Biochemist: The target is DNA topoisomerase IV from Flavobacteriaceae, possibly just one domain of it: MKKIILLFCAFAMASCYEAKHDCTDFKTGKFVSEVTINGVKKSTTSIRTDALVIETYEGKTDTATIRWVNDCEYILQKLHPKNMAEKQAISIRILTTLEKKYTFEFGIVGSDARQKGTATQIN

The starting nanobody is: EVQLVESGGGLVQPGRSLTLSCAASGFTVGTNVMGWYRQAPGKQRELVAAIDGGGTYDADSVKGRFTISRDNAKNSIYLQMNSLRPEDTALYYCAAIDTTGDWRQYWGQGTQVTVSS

Structural biologist: All the structures and binding changes we discuss are computational predictions, not experimental observations.

Biochemist: Numbering sequentially along each chain, what does Q105R in the binder's CDR3 do?

Structural biologist: It ranks far worse than the starting design, which remains our reference. Gln105 rests against target Thr49, and with arginine there the binder cannot be placed reliably. A longer, positively charged side chain may fit that spot poorly.

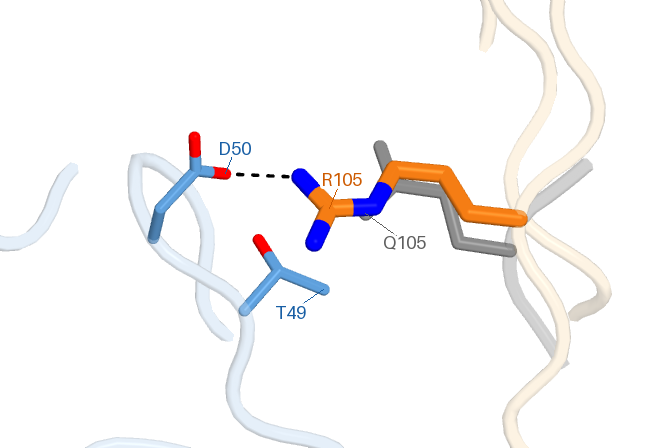
Q105R beside target Thr49 and Asp50, with the old side chain gray, the new one orange and target residues blue. Only one of the repeated predictions is pictured each time, with dashes for its possible hydrogen bonds; the text follows the consensus of the predictions, so the two can differ.

Biochemist: What about T56Q, in CDR2?

Structural biologist: That ranks better and becomes the reference. The binder's Thr56 hydrogen-bonds through its backbone to target His80, whereas Gln56 only grazes that histidine in this model. Glutamine is longer and lacks threonine's branching near the backbone, but the contacts don't explain the gain.

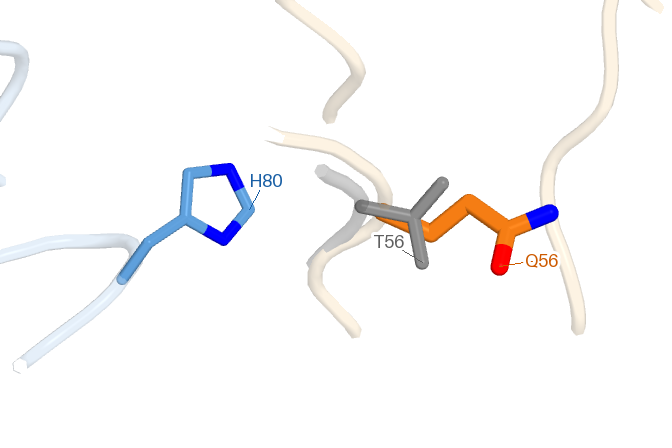
T56Q with target His80.

Biochemist: Keeping Gln56, what happens with D52H in CDR2 and W103Y in CDR3?

Structural biologist: The variant comes out behind in the prediction. Binder Asp52 hydrogen-bonds to target Thr63 and His80; histidine keeps the Thr63 bond and leans on that residue, but loses His80. Binder Trp103 lies against target Lys30 and Ile47, while tyrosine meets Ile47 and Ile54 and hydrogen-bonds to the target's Thr56. Losing the His80 bond may matter, though either change could be responsible.

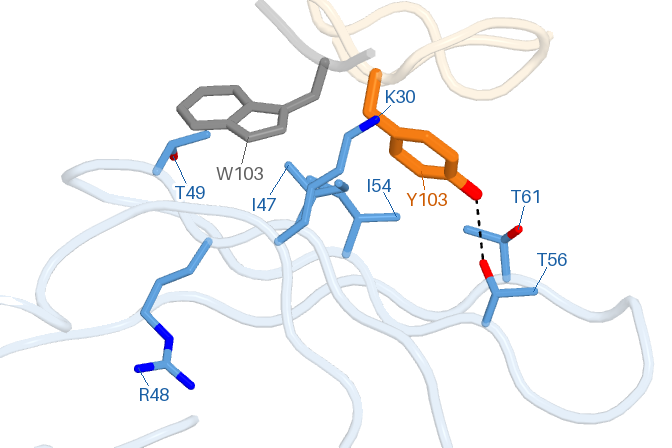
W103Y among target residues including Lys30, Ile47, Ile54 and Thr56.

Biochemist: And Q56L in CDR2 with Q105H in CDR3?

Structural biologist: A much poorer predicted binder. In the reference, Gln56 brushes target His80 and Gln105 sits against Thr49. With a hydrophobic leucine and a histidine ring replacing those amides, no dependable binding arrangement emerges. I can't separate their effects.

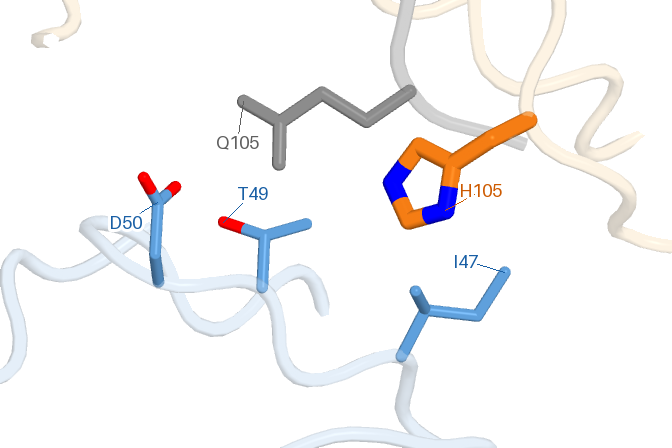
Q105H near target Ile47, Thr49 and Asp50.

Biochemist: How does D52S fare by itself?

Structural biologist: It ranks far worse, and the binder's position becomes uncertain. Serine can hydrogen-bond, but it is shorter than aspartate and uncharged, so it probably cannot link target Thr63 and His80 as the carboxylate does.

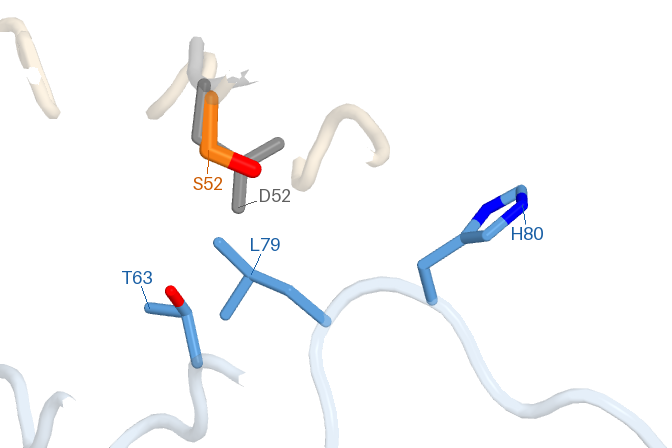
D52S with target Thr63, Leu79 and His80.

Biochemist: Suppose D52S comes with W103F.

Structural biologist: That falls far behind in the prediction, with no trustworthy complex. Phenylalanine stays aromatic but offers less surface than tryptophan to target Lys30 and Ile47. Since D52S alone is already so costly, we learn little about phenylalanine.

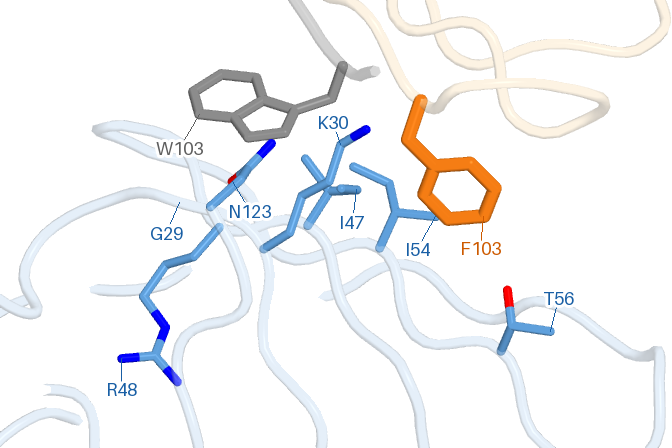
W103F amid target residues including Gly29, Lys30, Ile47 and Ile54.

Biochemist: And D52S with its CDR2 neighbour G54L?

Structural biologist: This too ranks far below the reference. Binder Gly54 lies at the edge of target His80, and adding a bulky leucine there does not make up for losing Asp52. The model is too uncertain to assign new contacts.

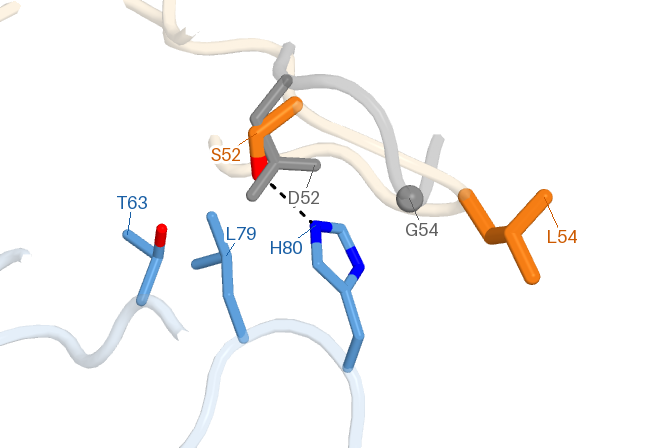
D52S and G54L beside target Thr63, Leu79 and His80.

Biochemist: What about replacing glycines, with G54P in CDR2 and G101A in CDR3?

Structural biologist: The modelled interface deteriorates sharply, leaving no convincing placement. Gly54 only skims target His80, as Gly101 does target Lys30. Glycine allows backbone shapes that alanine and especially proline resist, so one or both loops may need that freedom.

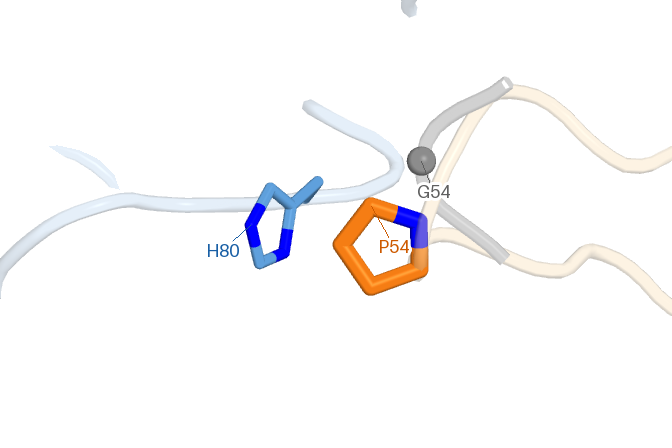
G54P next to target His80.

Biochemist: What does T31N do in CDR1?

Structural biologist: It comes out ahead in the prediction, so the reference now carries Asn31 and Gln56. Neither threonine nor asparagine, both small and polar, makes a lasting contact with the target here. An indirect effect on the loop is possible, but the contacts offer no explanation.

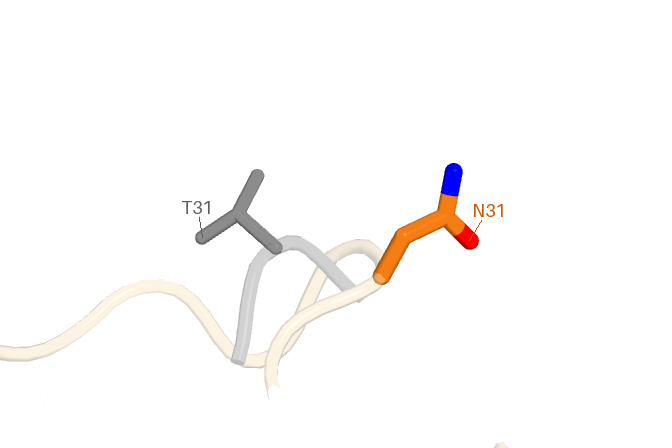
T31N, with no target residue near enough to draw.

Biochemist: On that reference, how about D52E?

Structural biologist: It is a far poorer predicted binder, without a reliable orientation on the target. Glutamate keeps the charge but adds a methylene. That suggests the bonds to target Thr63 and His80 depend on exactly where the carboxylate sits.

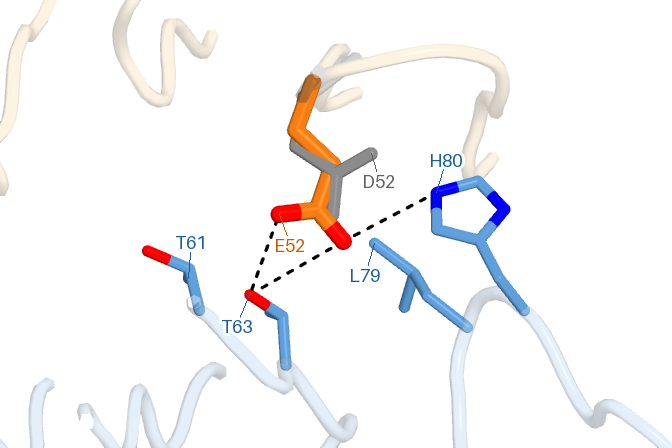
D52E with target Thr61, Thr63, Leu79 and His80.

Biochemist: And W103E together with Q105K, both in CDR3?

Structural biologist: The pair ranks far worse. In this reference, Trp103 lies against target Gly29, Lys30, Ile47 and Thr49 and hydrogen-bonds to Asn123, while Gln105 meets Thr49. The variant has no well-defined binding geometry. Losing the broad ring, or putting charges where neutral groups nestled, could each contribute.

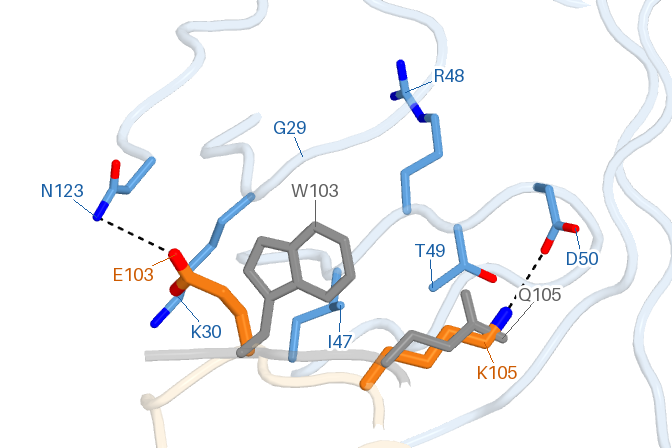
W103E and Q105K with target residues including Lys30, Ile47, Thr49 and Asn123.

Biochemist: What does D52S give with Asn31 present?

Structural biologist: Again it lands far behind in the prediction, and the binder cannot be positioned with confidence. The CDR1 change apparently doesn't relieve the need for aspartate's bonds to target Thr63 and His80.

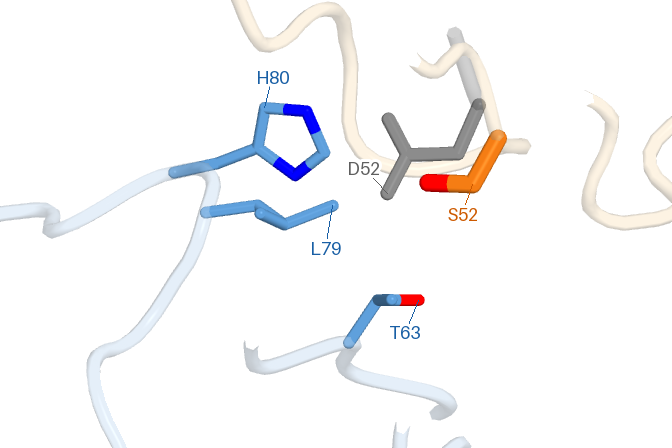
D52S alongside target Thr63, Leu79 and His80.

Biochemist: How about N32K in CDR1 with D98E in CDR3?

Structural biologist: This is a better predicted binder, and both changes join the reference. One adds a positive charge and the other lengthens an acidic side chain, yet neither position touches the target consistently, before or after. The contacts don't account for the gain, and neither change can be credited alone.

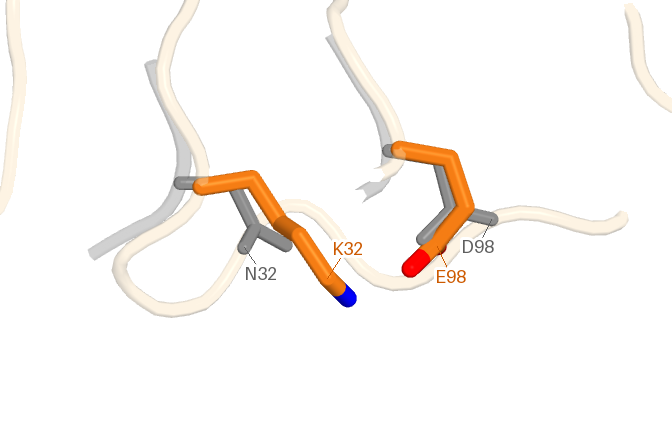
N32K and D98E, with no target residue close enough to show.

Biochemist: From there, what does G55Q do in CDR2?

Structural biologist: The modelled interface deteriorates. Gly55 hydrogen-bonds to target His80 through its backbone. Glutamine also bonds to His80 and presses against it, but binder Asp52 loses its own bond to that histidine. The new side chain seems to disturb a more useful interaction.

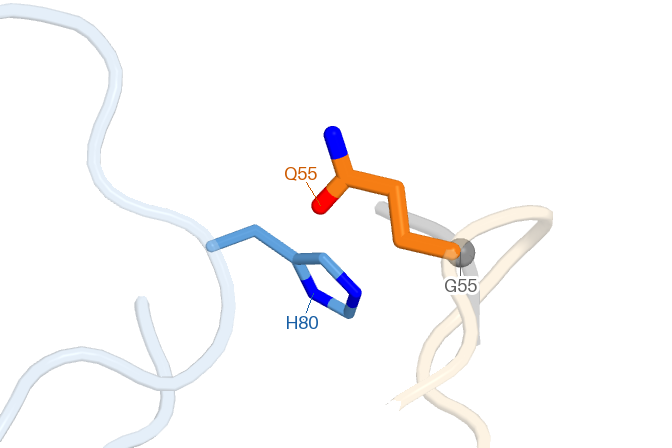
G55Q beside target His80.

Biochemist: And A50M in CDR2 combined with W103Y?

Structural biologist: That ranks far worse, with no credible complex to inspect. Binder Ala50 is just within reach of target Leu52 and Leu79, and Trp103 covers target Gly29, Lys30 and Ile47. Methionine might crowd a tight space, or tyrosine might cover too little; neither change appears alone.

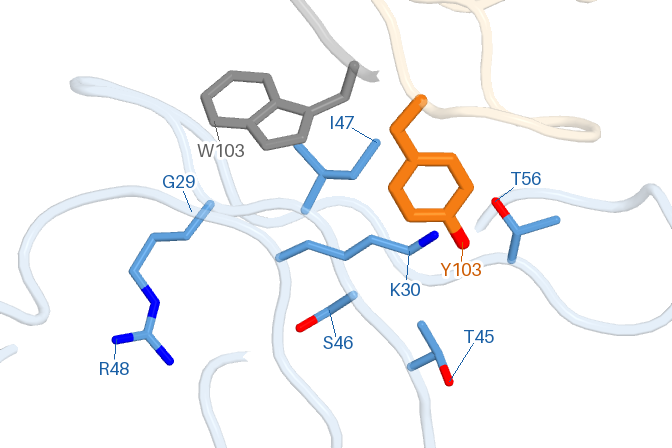
W103Y near target residues including Gly29, Lys30 and Ile47.

Biochemist: What about a smaller side chain in CDR3, with Q105S?

Structural biologist: It comes out behind in the prediction. Serine hardly reaches target Thr49, where glutamine sat snugly. Binder Arg45 gains a salt bridge to target Asp50, but binder Leu47 loses its contact with target Ala51. Gln56 also loses the backbone bond to target His80 that it makes in the current reference. The binder may be shifting, at a cost the salt bridge doesn't repay.

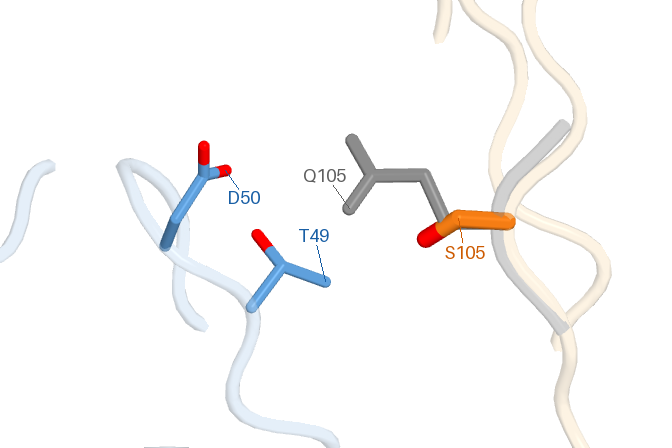
Q105S with target Thr49 and Asp50.

Biochemist: And D52S, now with Lys32 and Glu98 in place?

Structural biologist: It ranks far worse here as well. This time there are contacts to read: Ser52 makes only glancing contact with target Thr63, and aspartate's hydrogen bonds to Thr63 and His80 are gone. That supports the idea that serine cannot span this site.

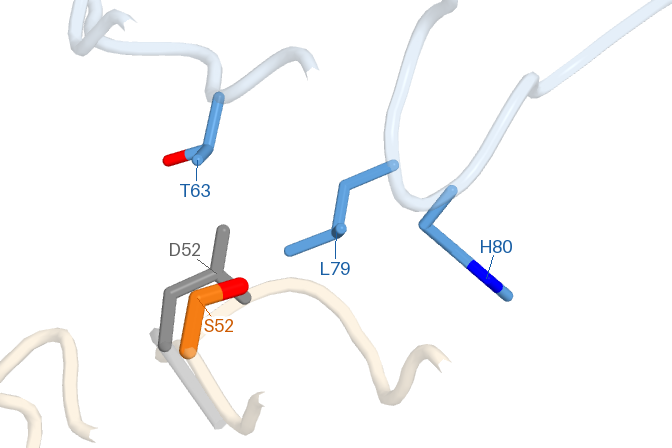
D52S near target Thr63, Leu79 and His80.

Biochemist: What happens with G55H in CDR2?

Structural biologist: It gives a much poorer predicted binder, so the reference stands. His55 keeps the backbone bond to target His80 and also lies against it, but Asp52 loses its His80 bond, just as with glutamine at 55. Glycine probably suits this position because it leaves room for that bond.

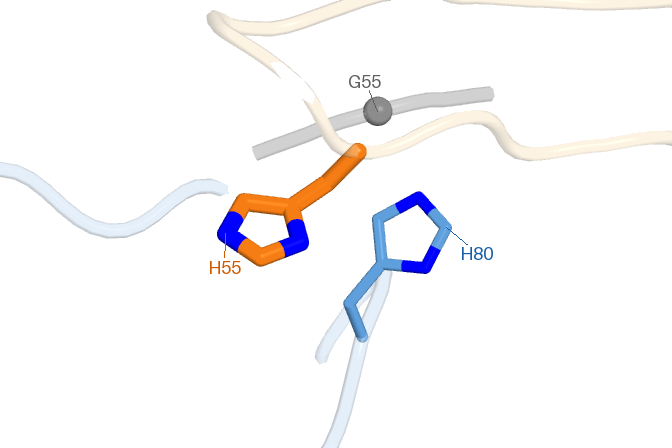
G55H next to target His80.

Biochemist: Which design is best overall?

Structural biologist: The one carrying T31N, N32K, T56Q and D98E. It ranks far better than the start, and its interface is predicted with confidence. Its sequence is: EVQLVESGGGLVQPGRSLTLSCAASGFTVGNKVMGWYRQAPGKQRELVAAIDGGGQYDADSVKGRFTISRDNAKNSIYLQMNSLRPEDTALYYCAAIETTGDWRQYWGQGTQVTVSS

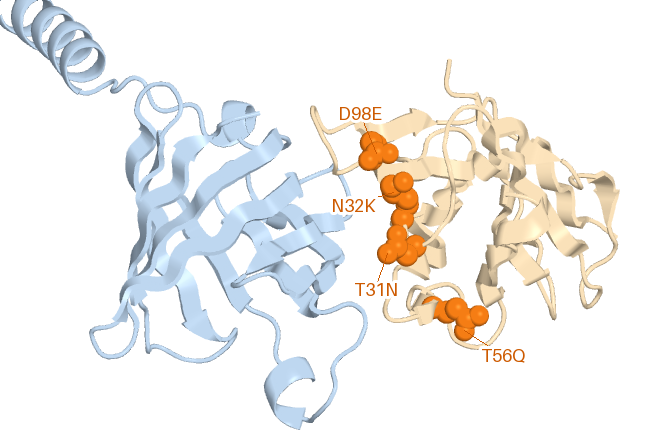
The whole final complex, with the target pale blue, the binder pale orange and side chains that differ from the start as orange spheres.

Biochemist: So what does this target want from a binder?

Structural biologist: The predictions favor a precise polar fit in CDR2. Aspartate at 52 bonds to target Thr63 and His80, while the backbones of Gly55 and Gln56 also engage His80. In CDR3, they favor glutamine at 105 against target Thr49, and the best design keeps a broad tryptophan ring at 103 over target Gly29, Lys30 and Ile47. Trp103 is never changed alone, so its case is less certain.

Largely hydrophobic contacts complete the modelled interface. Binder Val33 meets target Ile54, framework Tyr37 and Leu47 meet target Ala51, and Leu47 also reaches Leu52. Binder Tyr57 rests on target Thr65 and Leu79, Ile97 on Thr49, Leu52 and Ile54, and Thr99 on Ile47. No variant tests those positions. The predictions also prefer Gln56, Asn31 and the Lys32 and Glu98 pair, for reasons the contacts don't reveal.

They argue against serine or glutamate at 52, bulky side chains at 55, and arginine or serine at 105, and more tentatively against replacing Gly54, which is only changed in combination. Above all, they favor preserving the bonds around target His80 over adding contacts that displace them.